Interviewer: Let's begin with the phenylalanine on the target's edge strand, the one large aromatic at this site. The target is type II secretion system protein I from Aquisalinus, possibly one domain of it, part of the machinery many bacteria use to export proteins. Before we discuss numbers, here are the two chains.
Target: MAILSTAIAGALVLMTNQVSAAGDIERRLVAGIVAENVLVEAMASPAPPDLGTETGVEQMGGTDWAWSRVTAETPVESMVRISVDVREEGGEQVIRSLTAFKAVQ
Starting binder, a minibinder of 82 residues: SIKYLHVELSDGSELDLVDQNGELRGRLADNIIVTVIPVPRRGSEDPNDYNYDIIIEEDGGGLSYDEKMDIVMKILEQVKAQ

Here is the predicted structure of the unmutated complex.
Amino acid sequence: MAILSTAIAGALVLMTNQVSAAGDIERRLVAGIVAENVLVEAMASPAPPDLGTETGVEQMGGTDWAWSRVTAETPVESMVRISVDVREEGGEQVIRSLTAFKAVQ
Amino acid sequence: SIKYLHVELSDGSELDLVDQNGELRGRLADNIIVTVIPVPRRGSEDPNDYNYDIIIEEDGGGLSYDEKMDIVMKILEQVKAQ
Repeated sequence: MAILSTAIAGALVLMTNQVSAAGDIERRLVAGIVAENVLVEAMASPAPPDLGTETGVEQMGGTDWAWSRVTAETPVESMVRISVDVREEGGEQVIRSLTAFKAVQ
Repeated sequence: SIKYLHVELSDGSELDLVDQNGELRGRLADNIIVTVIPVPRRGSEDPNDYNYDIIIEEDGGGLSYDEKMDIVMKILEQVKAQ
């Protein structure tokens, strides 16, 4: 059974690579949104989060996404690193990763 | 403001960052996107004095910490050369 989708629609930005992996693309997009939400929360704070690792789970798109956020110093004195990894809850593979190097003023 | 930045990384690969709505953005690889966001330096008397937030997005992970730091340091070097 061939399933054709409208993934070609104007959100096509990357849809030309869809096809045999359409479901994987949707999962990666959703995981990316989760990673962005977790990162933006840390970036919007008046101060960076405490150094160390925080974890959580966010439900999105019918899936529970496990995320981890690491805040660490960098060799650049006025800059911290905030890294977010997202995987499916219970999964081992990191699906999406975002790293921000934030200037601390 | 910077509208374009060309960065050569330590392994010889190249990254071109192009202005998109006040942010510099570029694709380093099929699965890696880099965004550079100018942030006005608070307390500076120079109106062109910026700090930079740098965001590296990876589909599936893959960059080591050292590779990410190389990207950051090369970007910072290039913005200062402007």
What does the binder do around that phenylalanine?

Designer: It comes at target Phe101 from two sides. Binder strand 5 runs antiparallel to the target strand, with backbone pairings from Ile54 to Phe101, Ile56 to Thr99, Glu58 to Ser97 and Gly60 to Ile95. Binder helix 1 then lays Lys68, Met69 and Val72 against Phe101. Around that core, binder Glu57 forms a salt bridge with target Arg96, Asp59 forms one with Arg28, and Asp53 hydrogen-bonds to the backbone of Ala103.

Interviewer: How firmly do we know any of this?

Designer: Only as far as computation goes: the structures are models, and every gain or loss in binding is forecast, with nothing measured. Whether any of these designs really binds is unknown.

Interviewer: The starting design is the first incumbent, then. Do p.Pro40Phe and p.Glu58Thr together compromise recognition of the target?

Designer: Yes, recognition is predicted to be compromised, by a plain margin. Pro40, on strand 4, keeps its backbone hydrogen bond to target Gln105 as Phe, and residue 58, on strand 5, still pairs with Ser97. What disappears is next door: binder Asp59 loses its salt bridge with Arg28 and its packing on Arg28 and Arg96. Removing the acid at 58 may contribute, but the pair can't be separated. The incumbent stays.

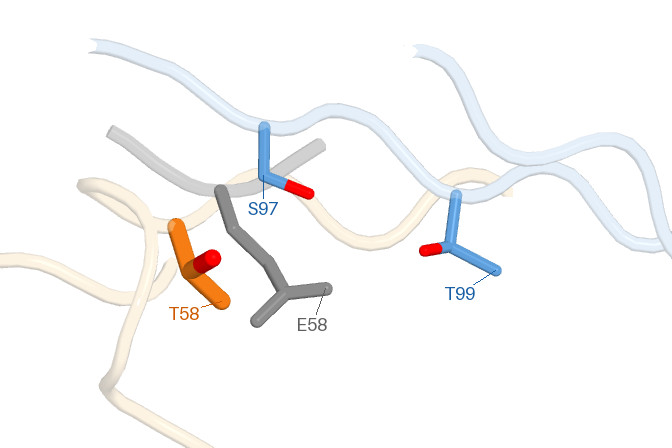
p.Glu58Thr, with the old side chain in gray, the new one in orange and target Ser97 and Thr99 in blue. The close-ups each come from a single predicted structure, whose polar contacts are dashed; the text goes by what most predictions agree on, which may be fewer bonds.

Interviewer: In a hypothetical where the incumbent acquires p.Arg42Lys and p.Asp59Glu, which direction would binding move?

Designer: Probably nowhere; the prediction is flat. Asp59 sits at the end of strand 5, and Glu there keeps both the salt bridge with target Arg28 and the packing on Arg28 and Arg96. Retaining the negative charge is the likely reason this end holds. At the other end, Lys42, in a loop, only grazes Gln105, where Arg42 packed and made a backbone hydrogen bond; Pro40's bond to Gln105 goes too. Neither mutation is carried forward.

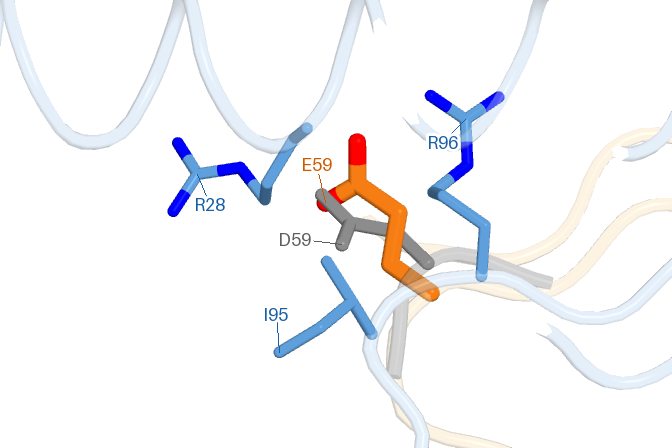
p.Asp59Glu beside target Arg28, Ile95 and Arg96.

Interviewer: True or false: the variant with p.Asp53Leu and p.Gly61Lys would outperform the incumbent in binding the target.

Designer: False, it would underperform, and the predicted drop is large. Asp53, on strand 5, packs on target Met43 and Lys102 while its side chain hydrogen-bonds to the backbone of Ala103. Leu can't make that hydrogen bond, which is a plausible part of the loss. Gly61, in the loop after the strand, has no steady target contact to begin with. The model finds no trustworthy placement for this variant, so its new contacts can't be read, nor the blame divided. The incumbent is unchanged.

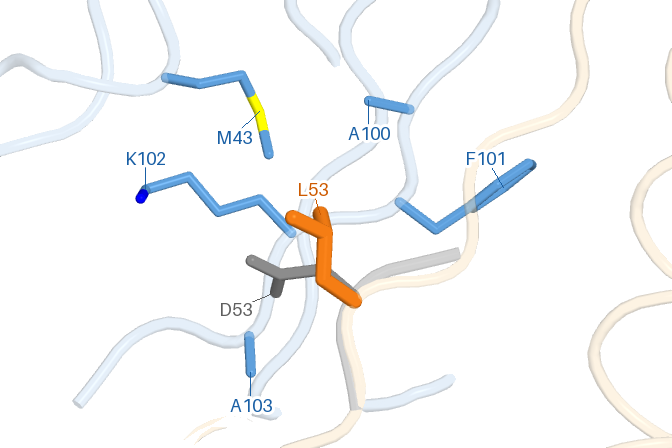
p.Asp53Leu, laid onto the earlier design's pose, near target Met43, Ala100, Phe101, Lys102 and Ala103.

Interviewer: Is the variant with p.Pro40Val and p.Glu58Leu predicted to be the better binder here?

Designer: No, predicted much worse. Val40 loses the backbone hydrogen bond to target Gln105 and merely skims that residue. Leu58 keeps the backbone pairing with Ser97, but Asp53 no longer packs on Lys102, nor Asp59 on Arg96. Leu also swaps a charged side chain for a greasy one, which may suit this polar stretch poorly. With two mutations at once, that remains a guess, and the starting design still leads.

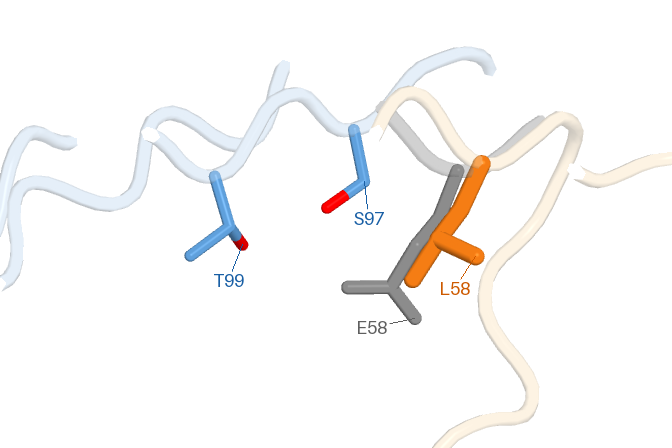
p.Glu58Leu beside target Ser97 and Thr99.

Interviewer: Now a single mutation. Does p.Ile54His reduce the binder's affinity for the target?

Designer: Yes, the prediction is that it reduces it, and by a lot. Ile54 is the strand 5 residue whose backbone pairs with target Phe101. His could in principle make the same backbone pairing, so the likelier problem is a polar ring where a greasy side chain was. The model can't place this variant reliably, so that is inference rather than something seen in its contacts. Ile54 stays in the incumbent.

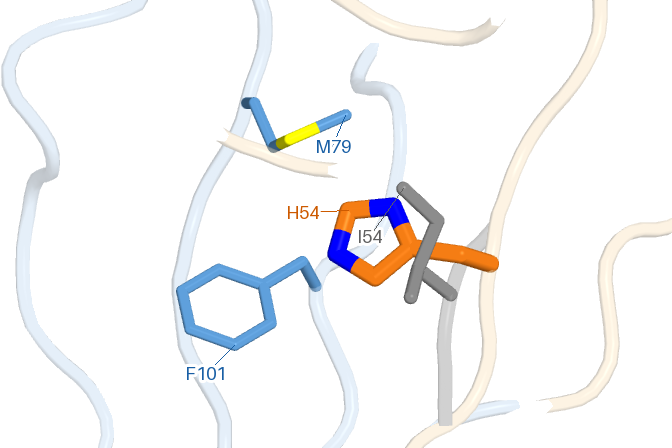
p.Ile54His, laid onto the earlier design's pose, near target Met79 and Phe101.

Interviewer: Do p.Arg42Leu and p.Glu58Lys cost us anything in binding to the target?

Designer: Yes, binding is predicted to be lost, heavily. Leu42 has no steady contact with the target, whereas Arg42 packs on Gln105 and bonds to it through its backbone. Lys58 barely reaches Ser97, so the backbone pairing there is gone. Pro40's hydrogen bond to Gln105 and Asp53's packing on Lys102 vanish as well. Reversing the charge at 58 is a reasonable suspect, though not an isolated one. Both mutations are dropped.

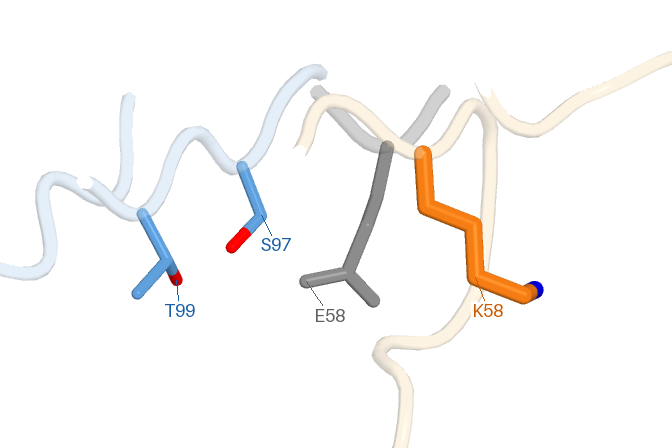
p.Glu58Lys beside target Ser97 and Thr99.

Interviewer: Do p.Ile55Ser and p.Met69Val compromise recognition of the target?

Designer: Yes, recognition is predicted to be badly compromised. Ile55, on strand 5, packs on target Ala100; Met69, on helix 1, packs on Pro75 and Phe101. Both replacements are smaller, and Ser is polar too, so the binder probably gives up greasy contact on both elements. The variant has no dependable modelled pose, which leaves the share of each mutation open. The incumbent keeps Ile55 and Met69.

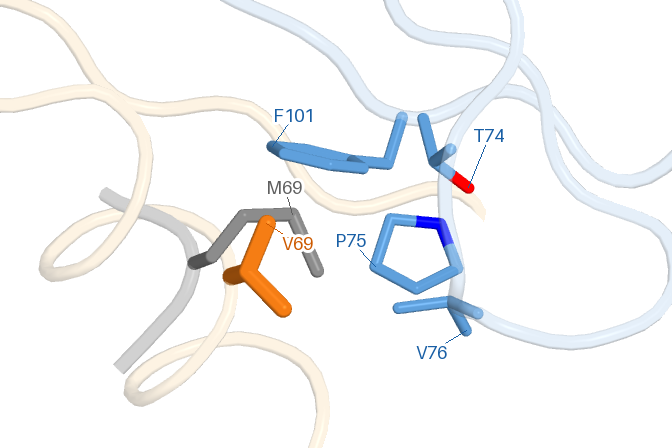
p.Met69Val near target Thr74, Pro75, Val76 and Phe101.

Interviewer: Suppose the incumbent acquires p.Asp53Tyr and p.Met73Arg. Which direction would binding move?

Designer: Downward, most likely, and far. Tyr53 actually touches more of the target: Leu4 and Ile8 as well as Met43 and Lys102. But the hydrogen bond from Asp53 to the backbone of Ala103 is gone, along with Ile55's packing on Ala100 and Pro40's bond to Gln105. On helix 1, Met73 packs on Val76, while Arg73 only brushes Pro75 and Val76. A bulky ring at 53 may disturb the strand's fit, but the two mutations are confounded. Neither is kept.

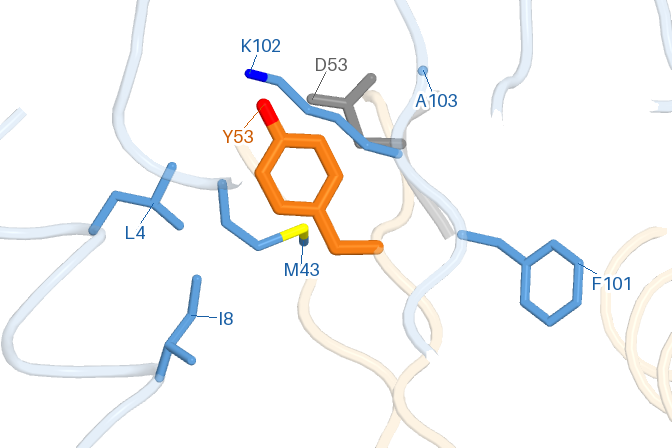
p.Asp53Tyr near target Leu4, Ile8, Met43, Phe101, Lys102 and Ala103.

Interviewer: True or false: the variant with p.Asn51Asp and p.Tyr65Asn would outperform the incumbent.

Designer: True, it is predicted to outperform it, by a plain margin. Residue 51, on strand 5, packs on target Ala103 both as Asn and as Asp. Residue 65, on helix 1, packs on Arg81 both as Tyr and as Asn. Elsewhere, Arg42's backbone bond to Gln105 and Asp53's packing on Met43 are lost, so the contacts don't explain the gain. Nor can it be assigned to either mutation. Both are carried forward: the incumbent now has Asp51 and Asn65.

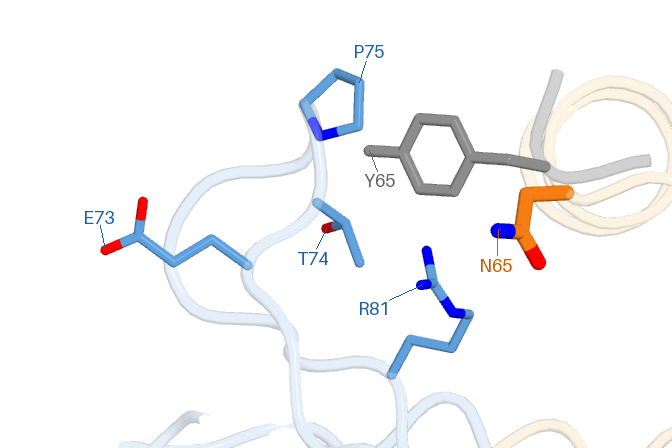
p.Tyr65Asn near target Glu73, Thr74, Pro75 and Arg81.

Interviewer: Is the p.Glu23Gln variant predicted to be the better binder here?

Designer: No, predicted comparable. Glu23 is on strand 3, away from the main strand pairing, and only grazes target Ala7. Gln grazes Ala7 and Ala11. Removing a charge that has no partner among the listed contacts plausibly matters little. The incumbent keeps Glu23.

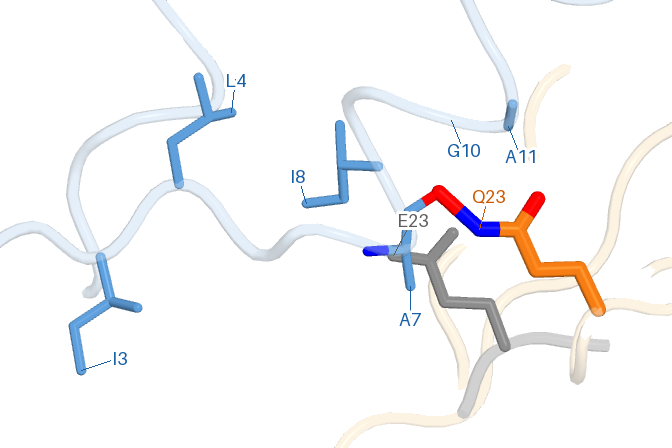
p.Glu23Gln near target Ile3, Leu4, Ala7, Ile8, Gly10 and Ala11.

Interviewer: And with a greasy side chain there, does p.Glu23Met reduce the binder's affinity for the target?

Designer: No, the prediction leaves it as is. Met23 packs on target Ala11 instead of skimming Ala7, yet this extra contact brings no predicted benefit. One small patch at the margin is probably too little to count. Glu23 remains.

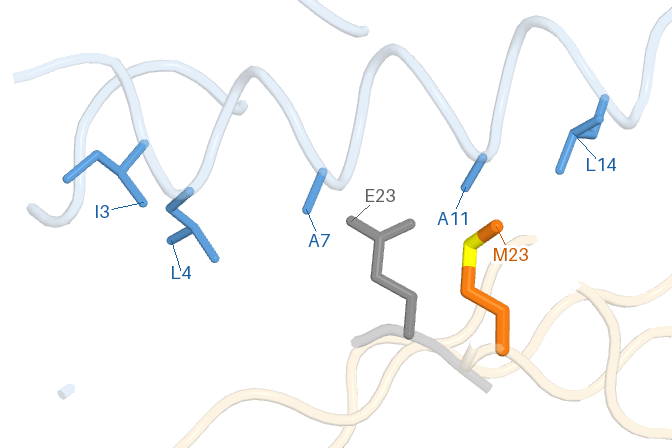
p.Glu23Met near target Ile3, Leu4, Ala7, Ala11 and Leu14.

Interviewer: Does p.Glu57Phe cost us anything in binding to the target?

Designer: Yes, some binding is predicted to be lost, a plain drop. In the incumbent, Glu57 on strand 5 packs on target Met15 and Leu98 and forms a salt bridge with Arg96. Phe57 packs on Arg96 and Leu98, but it has no charge to offer the arginine, and that is the likeliest reason for the loss. Gly60's backbone pairing with Ile95 also disappears. Glu57 stays.

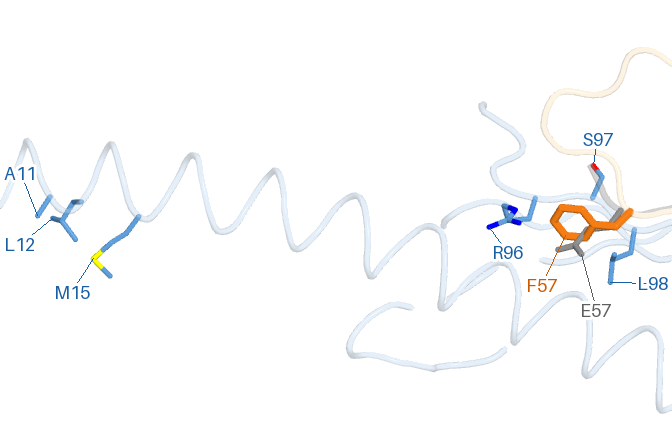
p.Glu57Phe near target Ala11, Leu12, Met15, Arg96, Ser97 and Leu98.

Interviewer: Do p.Glu23Gly and p.Asn65Asp compromise recognition of the target?

Designer: Yes, recognition is predicted to be plainly compromised. On paper the contacts look good: Asp65 forms a salt bridge with target Arg81, where Asn65 only packed, and Asp53 regains its packing on Met43. Gly23 loses the faint touch on Ala7. Those contacts don't explain the decline, and the two mutations can't be told apart. It does show that an added salt bridge needn't bring a predicted gain. The incumbent holds.

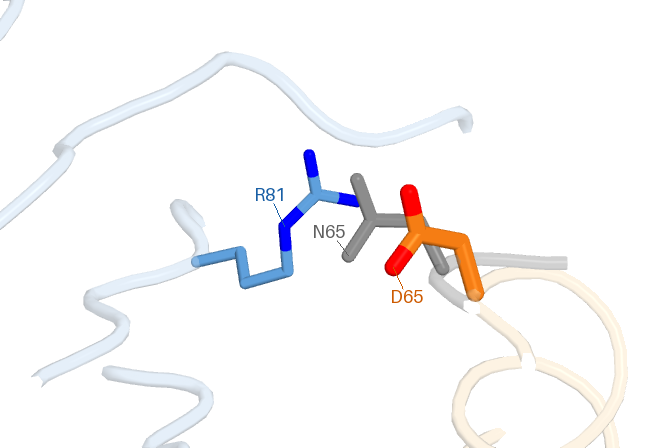
p.Asn65Asp beside target Arg81.

Interviewer: Back to 57. If the incumbent acquires p.Glu57Asp, which direction would binding move?

Designer: Upward, most likely, by a plain margin. Asp57 keeps the salt bridge with target Arg96 and the packing on Leu98, while contact with Met15 is dropped. Asn65 also stops packing on Arg81. Asp carries the same charge on a shorter side chain, which may simply fit better beside Arg96, though the contacts alone don't prove it. As a lone mutation, it earns the credit itself. The incumbent now carries Asp51, Asp57 and Asn65.

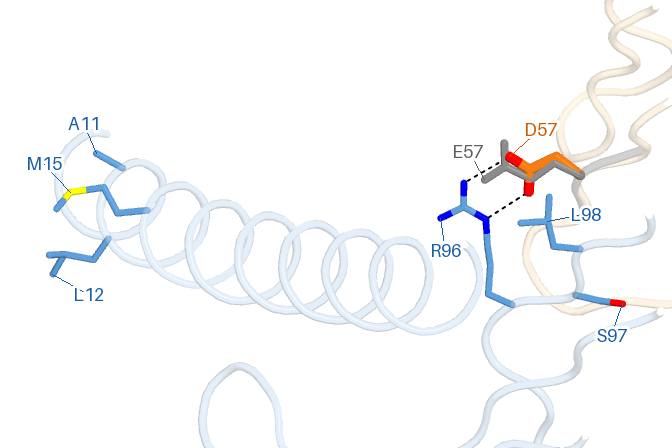
p.Glu57Asp near target Ala11, Leu12, Met15, Arg96, Ser97 and Leu98.

Interviewer: True or false: the p.Gly61Ala variant would outperform the incumbent.

Designer: False, the two would tie, by prediction. Gly61 lightly touches target Ser97; Ala61 packs on Val94, and neighbouring Gly60 gains a backbone pairing with Ser97. A single methyl group is a small change, and the added contacts don't register as better binding. Gly61 is retained.

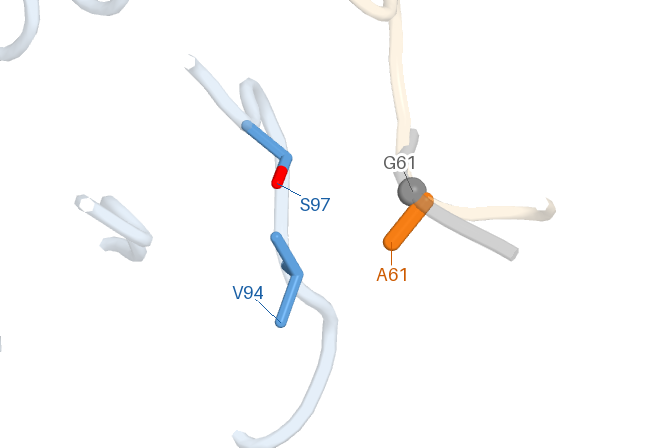
p.Gly61Ala near target Val94 and Ser97.

Interviewer: Is the variant with p.Asp51Glu and p.Glu58Arg predicted to be the better binder here?

Designer: No, predicted far worse. Asp51 in the incumbent packs on target Ala103 and hydrogen-bonds to Gln105; the longer Glu51 packs on both but loses the hydrogen bond. Arg58 keeps the backbone pairing with Ser97 but not the packing on it. The reversed charge at 58 is again a plausible culprit, and again it has company. The incumbent is unchanged.

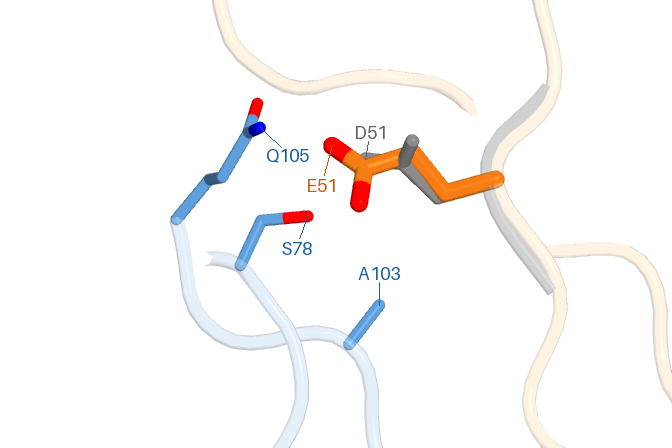
p.Asp51Glu near target Ser78, Ala103 and Gln105, with the old binder laid onto the new pose.

Interviewer: Do p.Val39Leu and p.Asp53Asn reduce the binder's affinity for the target?

Designer: No, the prediction leaves it as is. Asn53 packs on target Met43 and Lys102 and hydrogen-bonds to the backbone of Ala103, just as Asp53 does. That suggests the hydrogen bond matters more at 53 than the charge. Leu39, on strand 4, makes only slight contact with Ala103 and Gln105, and Arg42 stops packing on Gln105. Neither mutation is adopted.

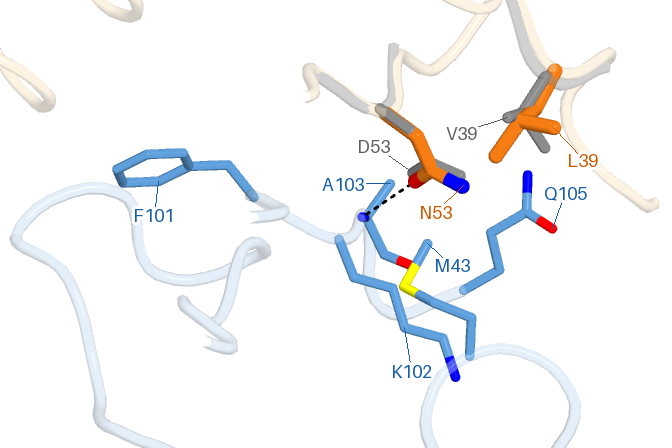
p.Val39Leu and p.Asp53Asn near target Met43, Phe101, Lys102, Ala103 and Gln105.

Interviewer: Does p.Tyr52Trp cost us anything in binding to the target?

Designer: No cost; binding is predicted to hold. Tyr52, on strand 5, makes only glancing contact with target Met79, Phe101 and Ala103, and Trp does the same. Exchanging one large aromatic for another changes little where neither is firmly engaged. Tyr52 stays.

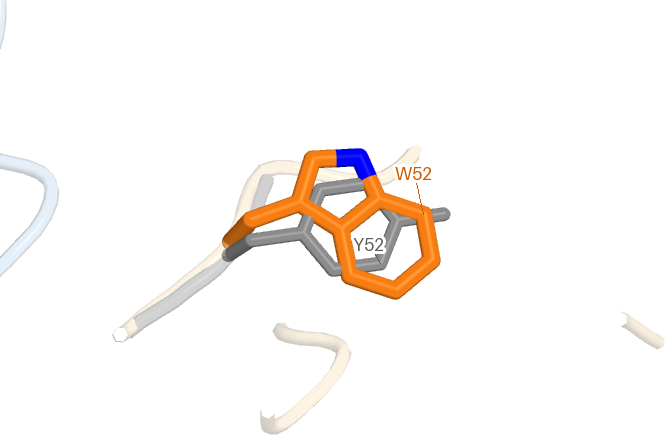
p.Tyr52Trp, with no target residue close enough to be drawn.

Interviewer: So which design finishes as the best?

Designer: The one carrying p.Asn51Asp, p.Glu57Asp and p.Tyr65Asn, predicted to bind far better than the starting design.
Final binder: SIKYLHVELSDGSELDLVDQNGELRGRLADNIIVTVIPVPRRGSEDPNDYDYDIIIDEDGGGLSNDEKMDIVMKILEQVKAQ

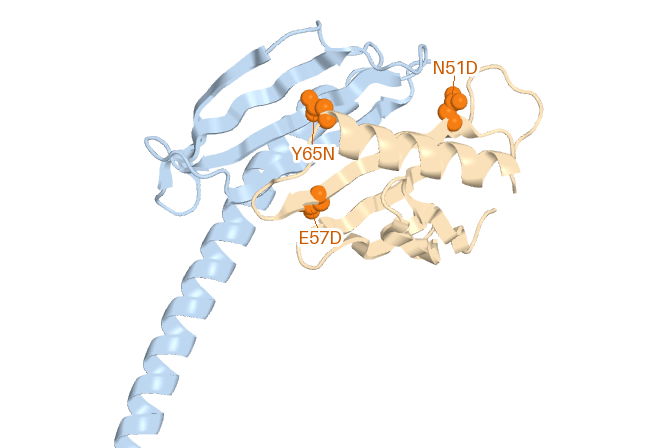
The whole final complex, with the target in pale blue, the binder in pale orange and the side chains that differ from the start as orange spheres.

Interviewer: What does this target want from a binder?

Designer: The predictions favor a strand that pairs with the target's edge from Ile95 to Phe101, backed by a greasy helix. On the strand, keep Ile54, since His there is predicted to be very costly. Ile55 and helix residue Met69 look best left large and greasy, though they were only changed together. Val72 on Phe101 and Met73 on Val76 belong to the same greasy face; Val72 is untested, and Met73 changed only alongside Asp53.

Interviewer: And the charged positions?

Designer: Position 57 wants an acid facing target Arg96, with Asp favored over Glu and Phe disfavored. Position 59 tolerates either acid opposite Arg28. Position 53 wants a side chain that can hydrogen-bond to the backbone of Ala103: Asp and Asn both serve, while Leu and Tyr appear only in variants that do much worse. Keep Glu58, because Thr, Leu, Lys and Arg all sit in losing variants, though never alone. Asp51 is favored as part of a winning pair.

Interviewer: What should a designer avoid?

Designer: Avoid trading a hydrogen bond or salt bridge on the central strand for sheer bulk, and don't count contacts as if each were a gain. Tyr53 and Asp65 both added contacts in variants predicted to be worse. Positions 23, 52 and 61 accept modest changes without predicted benefit, so they offer freedom rather than leverage.